# A nanobody against a ribonuclease P protein

The nanobody covered a surface of the Chloroflexota ribonuclease P protein component where helices meet strands, mixing hydrophobic side chains with arginines and lysines. Every structure and binding effect described here was computed, and none was measured.

Target sequence: MRREQRLRHRKDFAAAYRQGRTQGNQFLVVRVRPNGTGVTRFGFVAGKIVGGAVVRNRVKRQLREAARSIPTAAGLDIVIGARKSSAAVDYRKLRQALAALIKRADAAPPGAGPSNGQEQA

Starting nanobody: QVQLQESGGGLVQAGGSLKLSCTASGLISHFHALGWFRQIARKKREFVASIIVEFDVANYLDSVKGRFIISRDDAKNTLYLQMNSLKPEDTAVYYCAALEDVSFYDRAEFYDYWGQGTQVTVSS

Predicted structure:
């Protein structure tokens, strides 16, 4: 994942928590907000309830790889929070969980299927 | 495992101020979120304010925004709610709550630990 595609500053994470559209499932919670640019950026959060540092870093790496592999609309800040249960599932299930949330949060590109998951407004 | 205890409630005149405290038996810095909820009459617990711990982000119910200030002191394991410009409609039992896992910070059903509540009564 390229450097310009990474959220790094606390203020941008804070904005996503304050203003972002929130969607969740048993593994993940995502927060999505427009960022006023042409580049979508990803932030990854794994709290201590997920596990020790080795576990948290593994889950974050899996989520970075999953996010890189899933098409997204441009110009979004997407914060991906790992829930406790995310540590116990394989990569394929984790990627499926993230893809579903990206679609439900209207963060998929226009024309991404019959229902056209991208928003009208 | 983690116990929460509210204090600082009481009777106050409209326009007055109160500061609620919530002391935890464990480290508040390890939660995803800390929050205040209130119960008015027999209604469901209403979200009032929260802090997202990792980013120190406060969120507020619209009707209290600008009047209430949530804060915390990690060294004392204490969460606070400064309530200013109180109105009779703020009369409620106020609950401190803690959320362990990443979830919805403004929904009571996702919070894991709760205090016993403290009564706030605002007279006209």
């Amino acid at each position: 994942m390229r450097r310009e595609q990474r959220l790094r500053h606390r203020k941008d994470f804070a904005a996503a928590y304050r203003q972002g559209r929130t969607q969740g499932n048993q593994f993940l919670v995502v927060r999505v907000r427009p960022n006023g640019t042409g580049v979508t950026r990803f932030g990854f959060v794994a709290g201590k309830i997920v596990g020790g540092a080795v576990v948290r870093n593994r889950v974050k790496r899996q989520l970075r790889e999953a996010a890189r592999s899933i098409p997204t609309a441009a110009g979004l800040d997407i914060v991906i929070g790992a829930r406790k249960s995310s540590a116990a599932v394989d990569y394929r299930k984790l990627r499926q969980a993230l893809a579903a949330l990206i679609k439900r949060a209207d963060a998929a590109p226009p024309g991404a299927g019959p229902s056209n998951g991208q928003e009208q407004a | 495992q983690v116990q929460l205890q509210e204090s600082g409630g009481g009777l106050v005149q409209a326009g007055g101020s109160l500061k609620l405290s919530c002391t935890a038996s464990g480290l508040i810095s390890h939660f995803h979120a800390l929050g205040w909820f209130r119960q008015i009459a027999r209604k469901k617990r209403e979200f009032v304010a929260s802090i997202i711990v990792e980013f120190d982000v406060a969120n507020y119910l619209d009707s209290v925004k600008g009047r209430f200030i949530i804060s915390r002191d990690d060294a004392k394991n204490t969460l606070y709610l400064q309530m200013n410009s109180l109105k009779p409609e703020d009369t409620a039992v106020y609950y401190c709550a803690a959320l362990e896992d990443v979830s919805f910070y403004d929904r009571a059903e996702f919070y894991d630990y709760w205090g016993q509540g403290t009564q706030v009564t605002v007279s006209s």

Numbering runs sequentially along each chain, without an antibody scheme, and mutations always refer to the binder. Initially, binder His32 in CDR1 and Ile52 and Phe55 in CDR2 gathered around the target's helical Tyr17. CDR3 reached target Val29 and Arg31 on a strand and Arg83 in a loop.

## Step 1

Computationally, Glu54Gln + Phe104Pro bound less well than the starting design. Proline gave up the phenyl ring's packing against target Thr22, while Gln54 in CDR2 only grazed the target. CDR3 also lost hydrogen bonds to target Arg83 and Lys84, despite gaining another to Arg83. Proline may have distorted the loop.

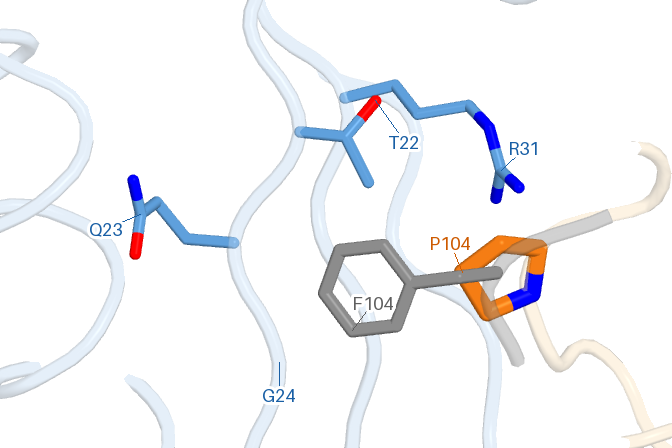
Phe104Pro near target Thr22 and Arg31, with the old side chain gray, the new one orange and target residues blue. Throughout, dashed lines are the polar contacts of just the one model drawn; the discussion ignores those that don't recur across predictions.

## Step 2

Asn59Tyr + Glu100His + Ser103Arg sharply reduced predicted affinity, leaving no reliable pose. Glu100 had rested on target Ile49, and Ser103 had formed a backbone hydrogen bond with target Arg31. Removing an acid and adding arginine plausibly suited this basic surface poorly.

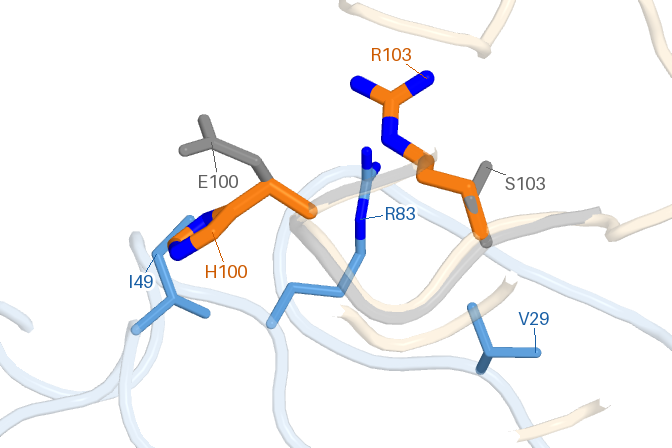
Ser103Arg and Glu100His near target Val29, Ile49 and Arg83, with the variant laid onto the earlier pose.

## Step 3

With His32Tyr + Leu34Ile + Ser103Asn + Phe104Pro, the binder was expected to bind far worse and could not be placed confidently. His32 had lain against target Tyr17, where a larger ring might not fit, but the cause was not isolated.

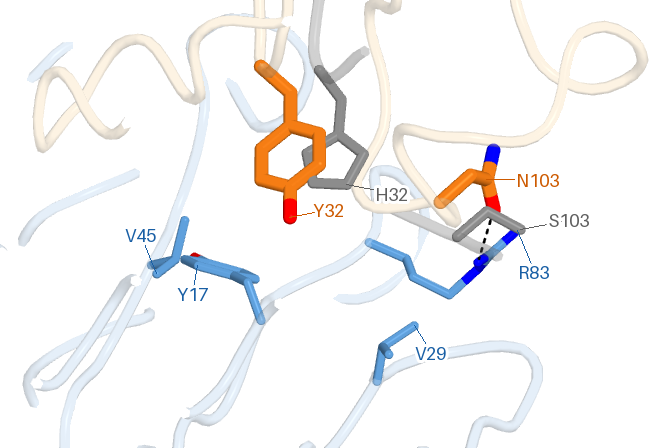
Ser103Asn and His32Tyr near target Tyr17, Val29 and Arg83.

## Step 4

Ile52Val + Val57Thr + Asp101Gln + Val102Leu was predicted to be much weaker than the current lead, with no dependable pose. Glutamine could not reproduce Asp101's salt bridge to target Arg83, and leucine changed the shape resting on target Val29 and Gly81. Either could have contributed.

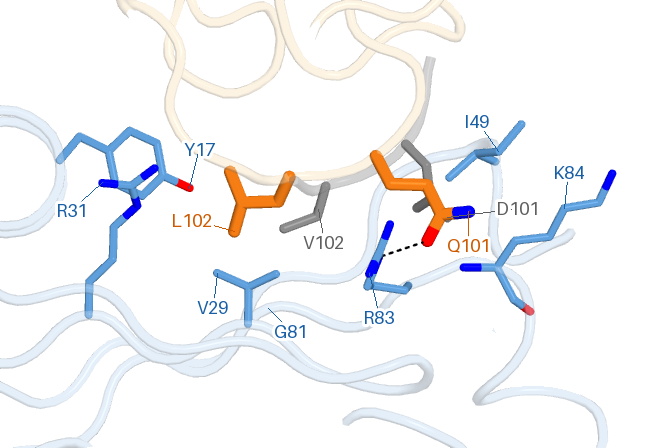
Val102Leu and Asp101Gln near target Val29, Gly81 and Arg83.

## Step 5

The model suggested that Val102Ile + Phe104Leu left binding about the same. The longer Ile102 additionally reached target Val45, but Leu104 only brushed target Thr22, and binder Tyr105 lost its hydrogen bond. Gains and losses may have cancelled, and the starting design remained the current lead.

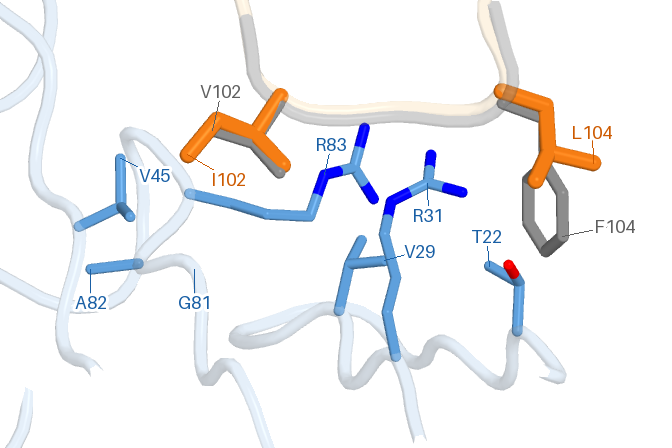
Val102Ile and Phe104Leu near target Thr22, Val29 and Val45.

## Step 6

In the calculations, His32Tyr + Val102Ile + Phe104Pro bound far worse, without a trustworthy pose. Ile102 and Pro104 had each allowed a pose before, so suspicion fell on Tyr32, shared with step 3, although the combination might have been responsible.

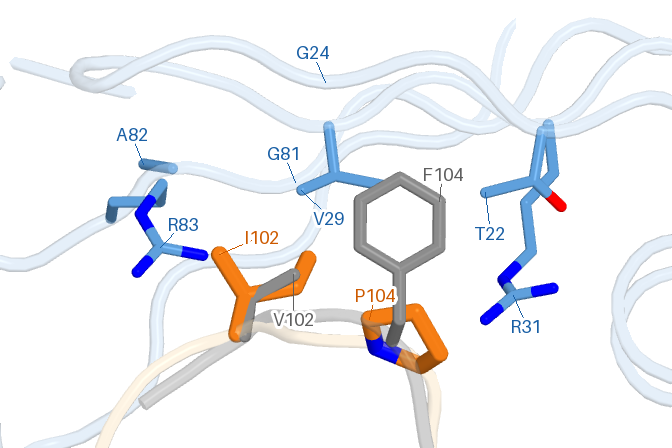
Val102Ile and Phe104Pro near target Thr22, Val29 and Arg31.

## Step 7

Ile52Val + Glu54Lys + Tyr105Phe enhanced predicted affinity and became the current lead. Val52 kept the packing on target Tyr17. Lys54 formed a backbone hydrogen bond with target Arg10, despite sitting near the like-charged target Lys60. Phe105 traded tyrosine's hydrogen bond to the target Tyr17 backbone for packing on target Arg31. Binder Val57 and Phe104 also gained contacts, suggesting a closer overall fit.

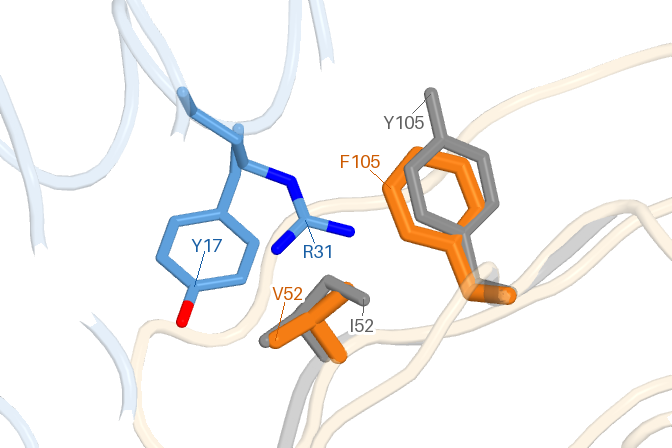
Tyr105Phe and Ile52Val near target Tyr17 and Arg31.

## Step 8

With His32Asn + Ser103Met + Phe105Met, the binder was expected to bind worse. Asn32 lost hold of target Tyr17, and Met105 shifted from target Arg31 to Tyr17. Met103 added packing on target Arg83, but apparently this did not make up for removing two rings.

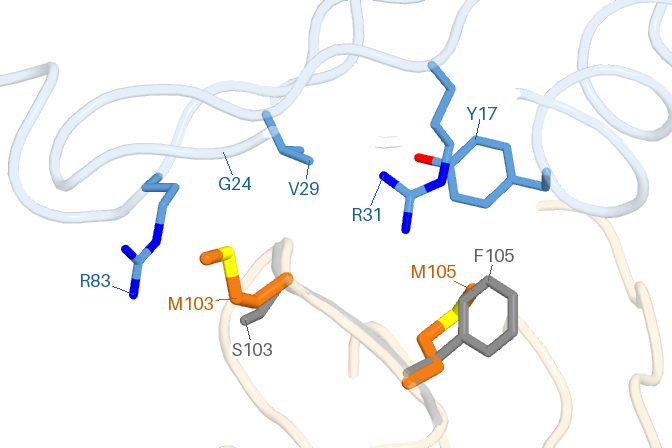
Ser103Met and Phe105Met near target Tyr17, Arg31 and Arg83.

## Step 9

His30Glu + Val57Glu was computed to be weaker than the current lead, despite new salt bridges to target Lys48 and Arg18, respectively. Position 57 lost its packing on target Tyr17, as did binder Val102 on target Val29. Exposed salt bridges compete with water and may not have repaid those losses.

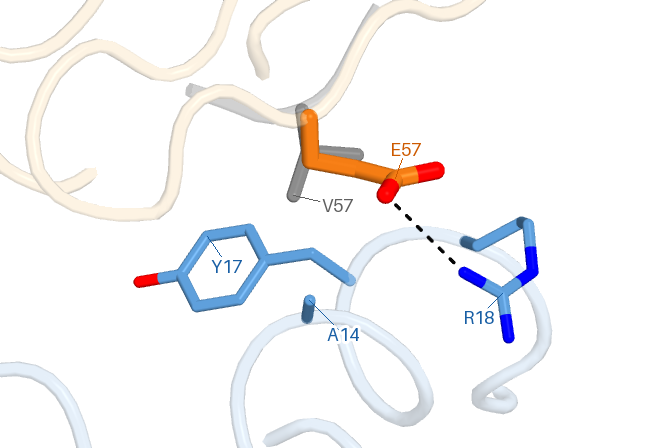
Val57Glu near target Ala14, Tyr17 and Arg18.

## Step 10

According to the model, Phe55Gly + Asn59Arg + Glu100Leu + Phe104Gln greatly diminished binding, and no convincing pose emerged. Glycine removed the ring that had covered target Phe13, Tyr17 and Val45, while glutamine replaced the ring on target Thr22. Losing this much hydrophobic surface was a plausible cause.

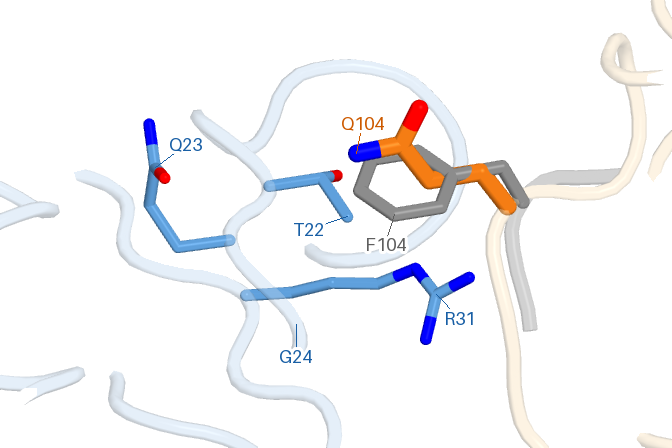
Phe104Gln near target Thr22, Gln23 and Gly24.

## Step 11

Computationally, Ser29Asp + Phe31Ile bound better and became the current lead. Neither CDR1 position had touched the target steadily. Now Asp29 grazed target Lys48, and binder His30 packed against that lysine, while Ile31 still made no lasting contact. Charge attraction or a reshaped loop may have helped.

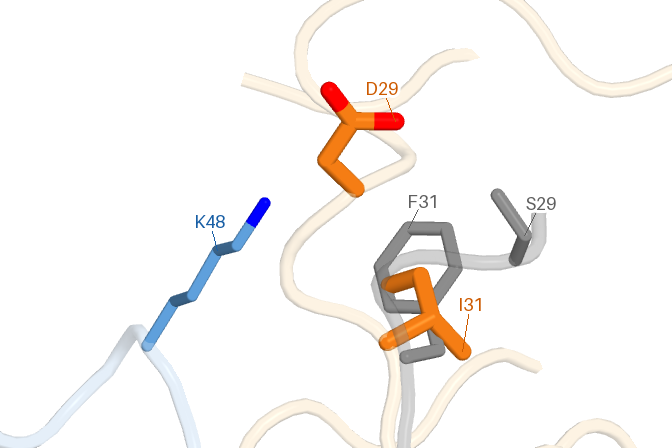
Ser29Asp and Phe31Ile near target Lys48, with the old binder laid onto the new pose.

## Step 12

Leu99Lys + Phe104Leu + Phe110Leu was roughly neutral for predicted affinity and was not kept. Leu104 retained target Thr22 but lost Gln23 and Gly24, and neither Lys99 nor Leu110 engaged the target. Binder Val102 switched its backbone hydrogen bond from target Arg83 to Arg31.

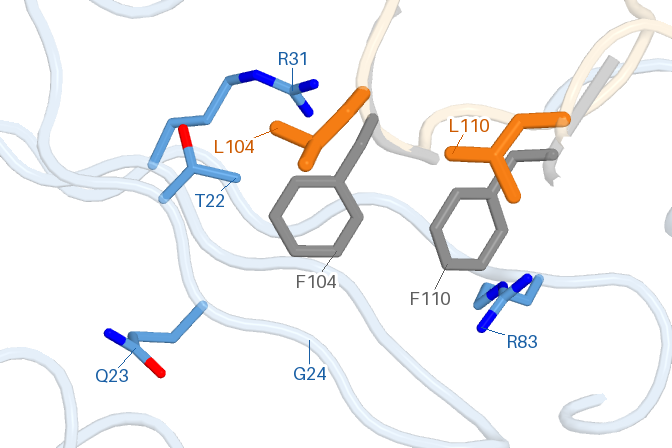
Phe104Leu and Phe110Leu near target Thr22, Gly24 and Arg83.

## Step 13

With Phe104Leu + Phe110Leu alone, the binder was expected to bind worse. Leu104 again covered less surface, and binder Phe105 lost its packing on target Tyr17. Step 12 differed only by Lys99, which therefore seemed to compensate, although no direct contact explained how.

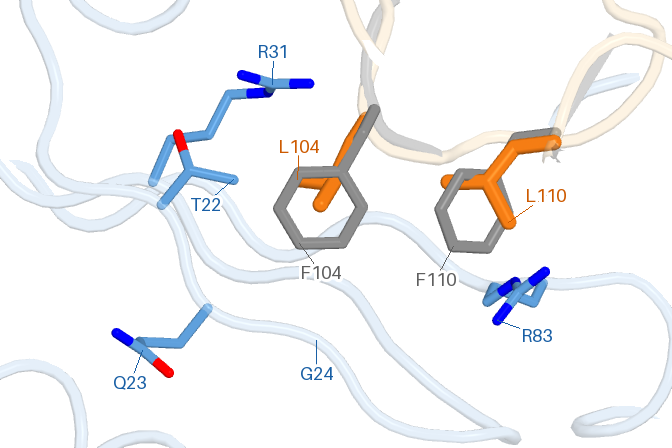
Phe104Leu and Phe110Leu near target Gln23, Arg31 and Arg83.

## Step 14

Val52Thr + Lys54Arg + Glu100Lys was predicted to be weaker than the current lead. The new residues kept their respective contacts with target Tyr17, Arg10 and Ile49, but CDR3 loosened around target Arg83 and Lys84. Reversing the charge at position 100 near those basic residues may have been responsible.

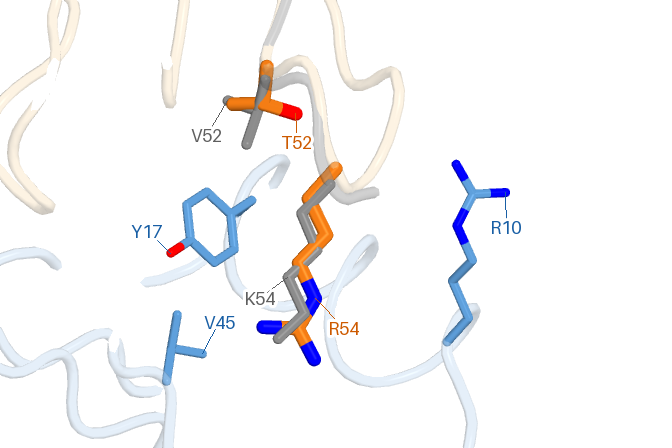
Lys54Arg and Val52Thr near target Arg10, Tyr17 and Val45.

## Step 15

The model indicated that His30Phe + Lys54Trp diminished binding. Phe30 extended its packing from target Lys48 to Ile49, but Trp54 lost the backbone hydrogen bond to target Arg10. Lysine and arginine had both kept that bond, so the bulky ring may have displaced the loop.

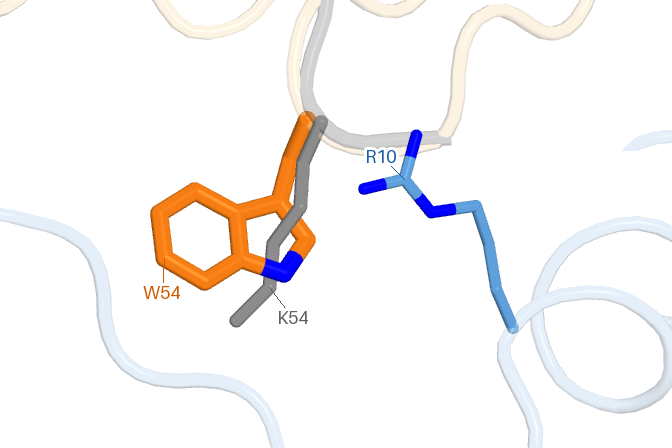
Lys54Trp near target Arg10.

## Step 16

In the calculations, Leu34Met + Asn59Lys + Leu99Lys + Phe110Leu bound better and became the current lead. Where Asn59 in CDR2 had only skimmed the helix, the longer lysine hydrogen-bonded to the target Tyr17 backbone and packed on target Arg18. The other new residues made no steady contact. Elsewhere, binder Asp29 settled onto target Lys48, while Asp101 released target Lys84. Lys59 offered the most direct explanation but was never tested alone.

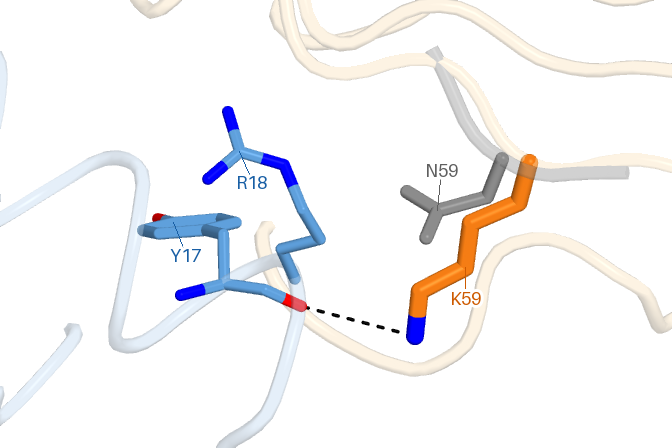
Asn59Lys near target Tyr17 and Arg18.

## Step 17

Val53Leu + Phe105Val reduced predicted affinity. Leu53 lost a faint contact with target Arg10, and Val105 reached neither target Tyr17 nor Arg31, probably being too short to replace the ring. Binder His32 also lost its hydrogen bond to target Tyr17.

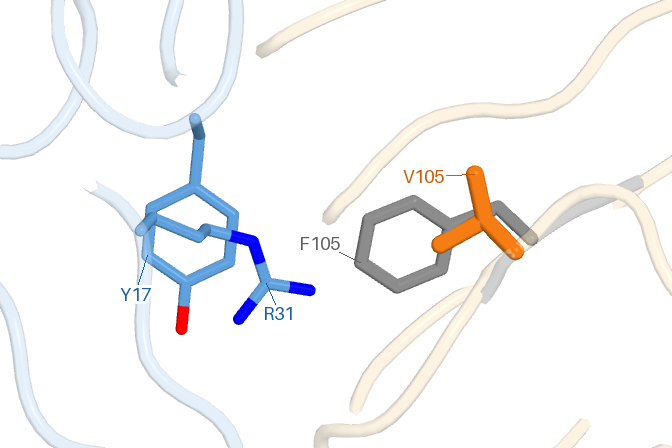
Phe105Val near target Tyr17 and Arg31.

## What this target wants from a binder

The best design came from step 16 and also carried the mutations of steps 7 and 11. It was predicted to bind far better than the start, with a confidently modelled interface.

Final nanobody: QVQLQESGGGLVQAGGSLKLSCTASGLIDHIHAMGWFRQIARKKREFVASIVVKFDVAKYLDSVKGRFIISRDDAKNTLYLQMNSLKPEDTAVYYCAAKEDVSFFDRAELYDYWGQGTQVTVSS

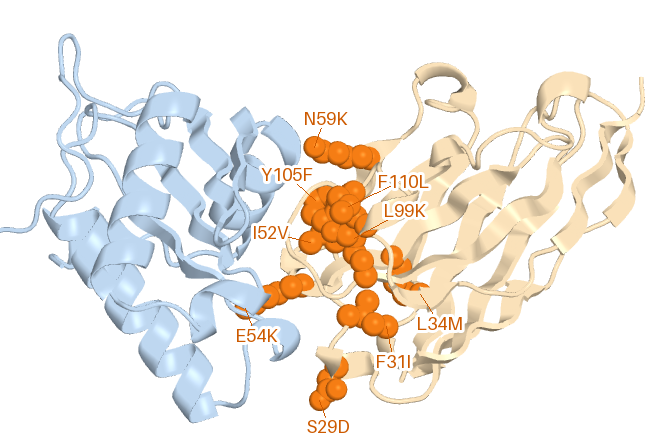
The final complex, with the target pale blue, the binder pale orange and side chains that differ from the start as orange spheres.

The predictions favored surrounding target Tyr17 with binder His32, aromatic rings at 55 and 105, compact valines at 52 and 57, and Lys59 reaching its backbone. On the strands, they favored valine or isoleucine at binder position 102 against target Val29, and Phe104 over target Thr22.

Preferred charges depended on location. Binder Asp29 paired with target Lys48, Asp101 paired with target Arg83, and Glu100 lay on target Ile49, yet lysines at 54, 59 and 99 suited this basic target too.

Although mutations were always tested in groups, the predictions argued against replacing His32, removing the acids at 100 and 101, or putting proline at 104 or tryptophan at 54. They also discouraged giving up the rings at 55 and 105, or trading hydrophobic packing for exposed salt bridges.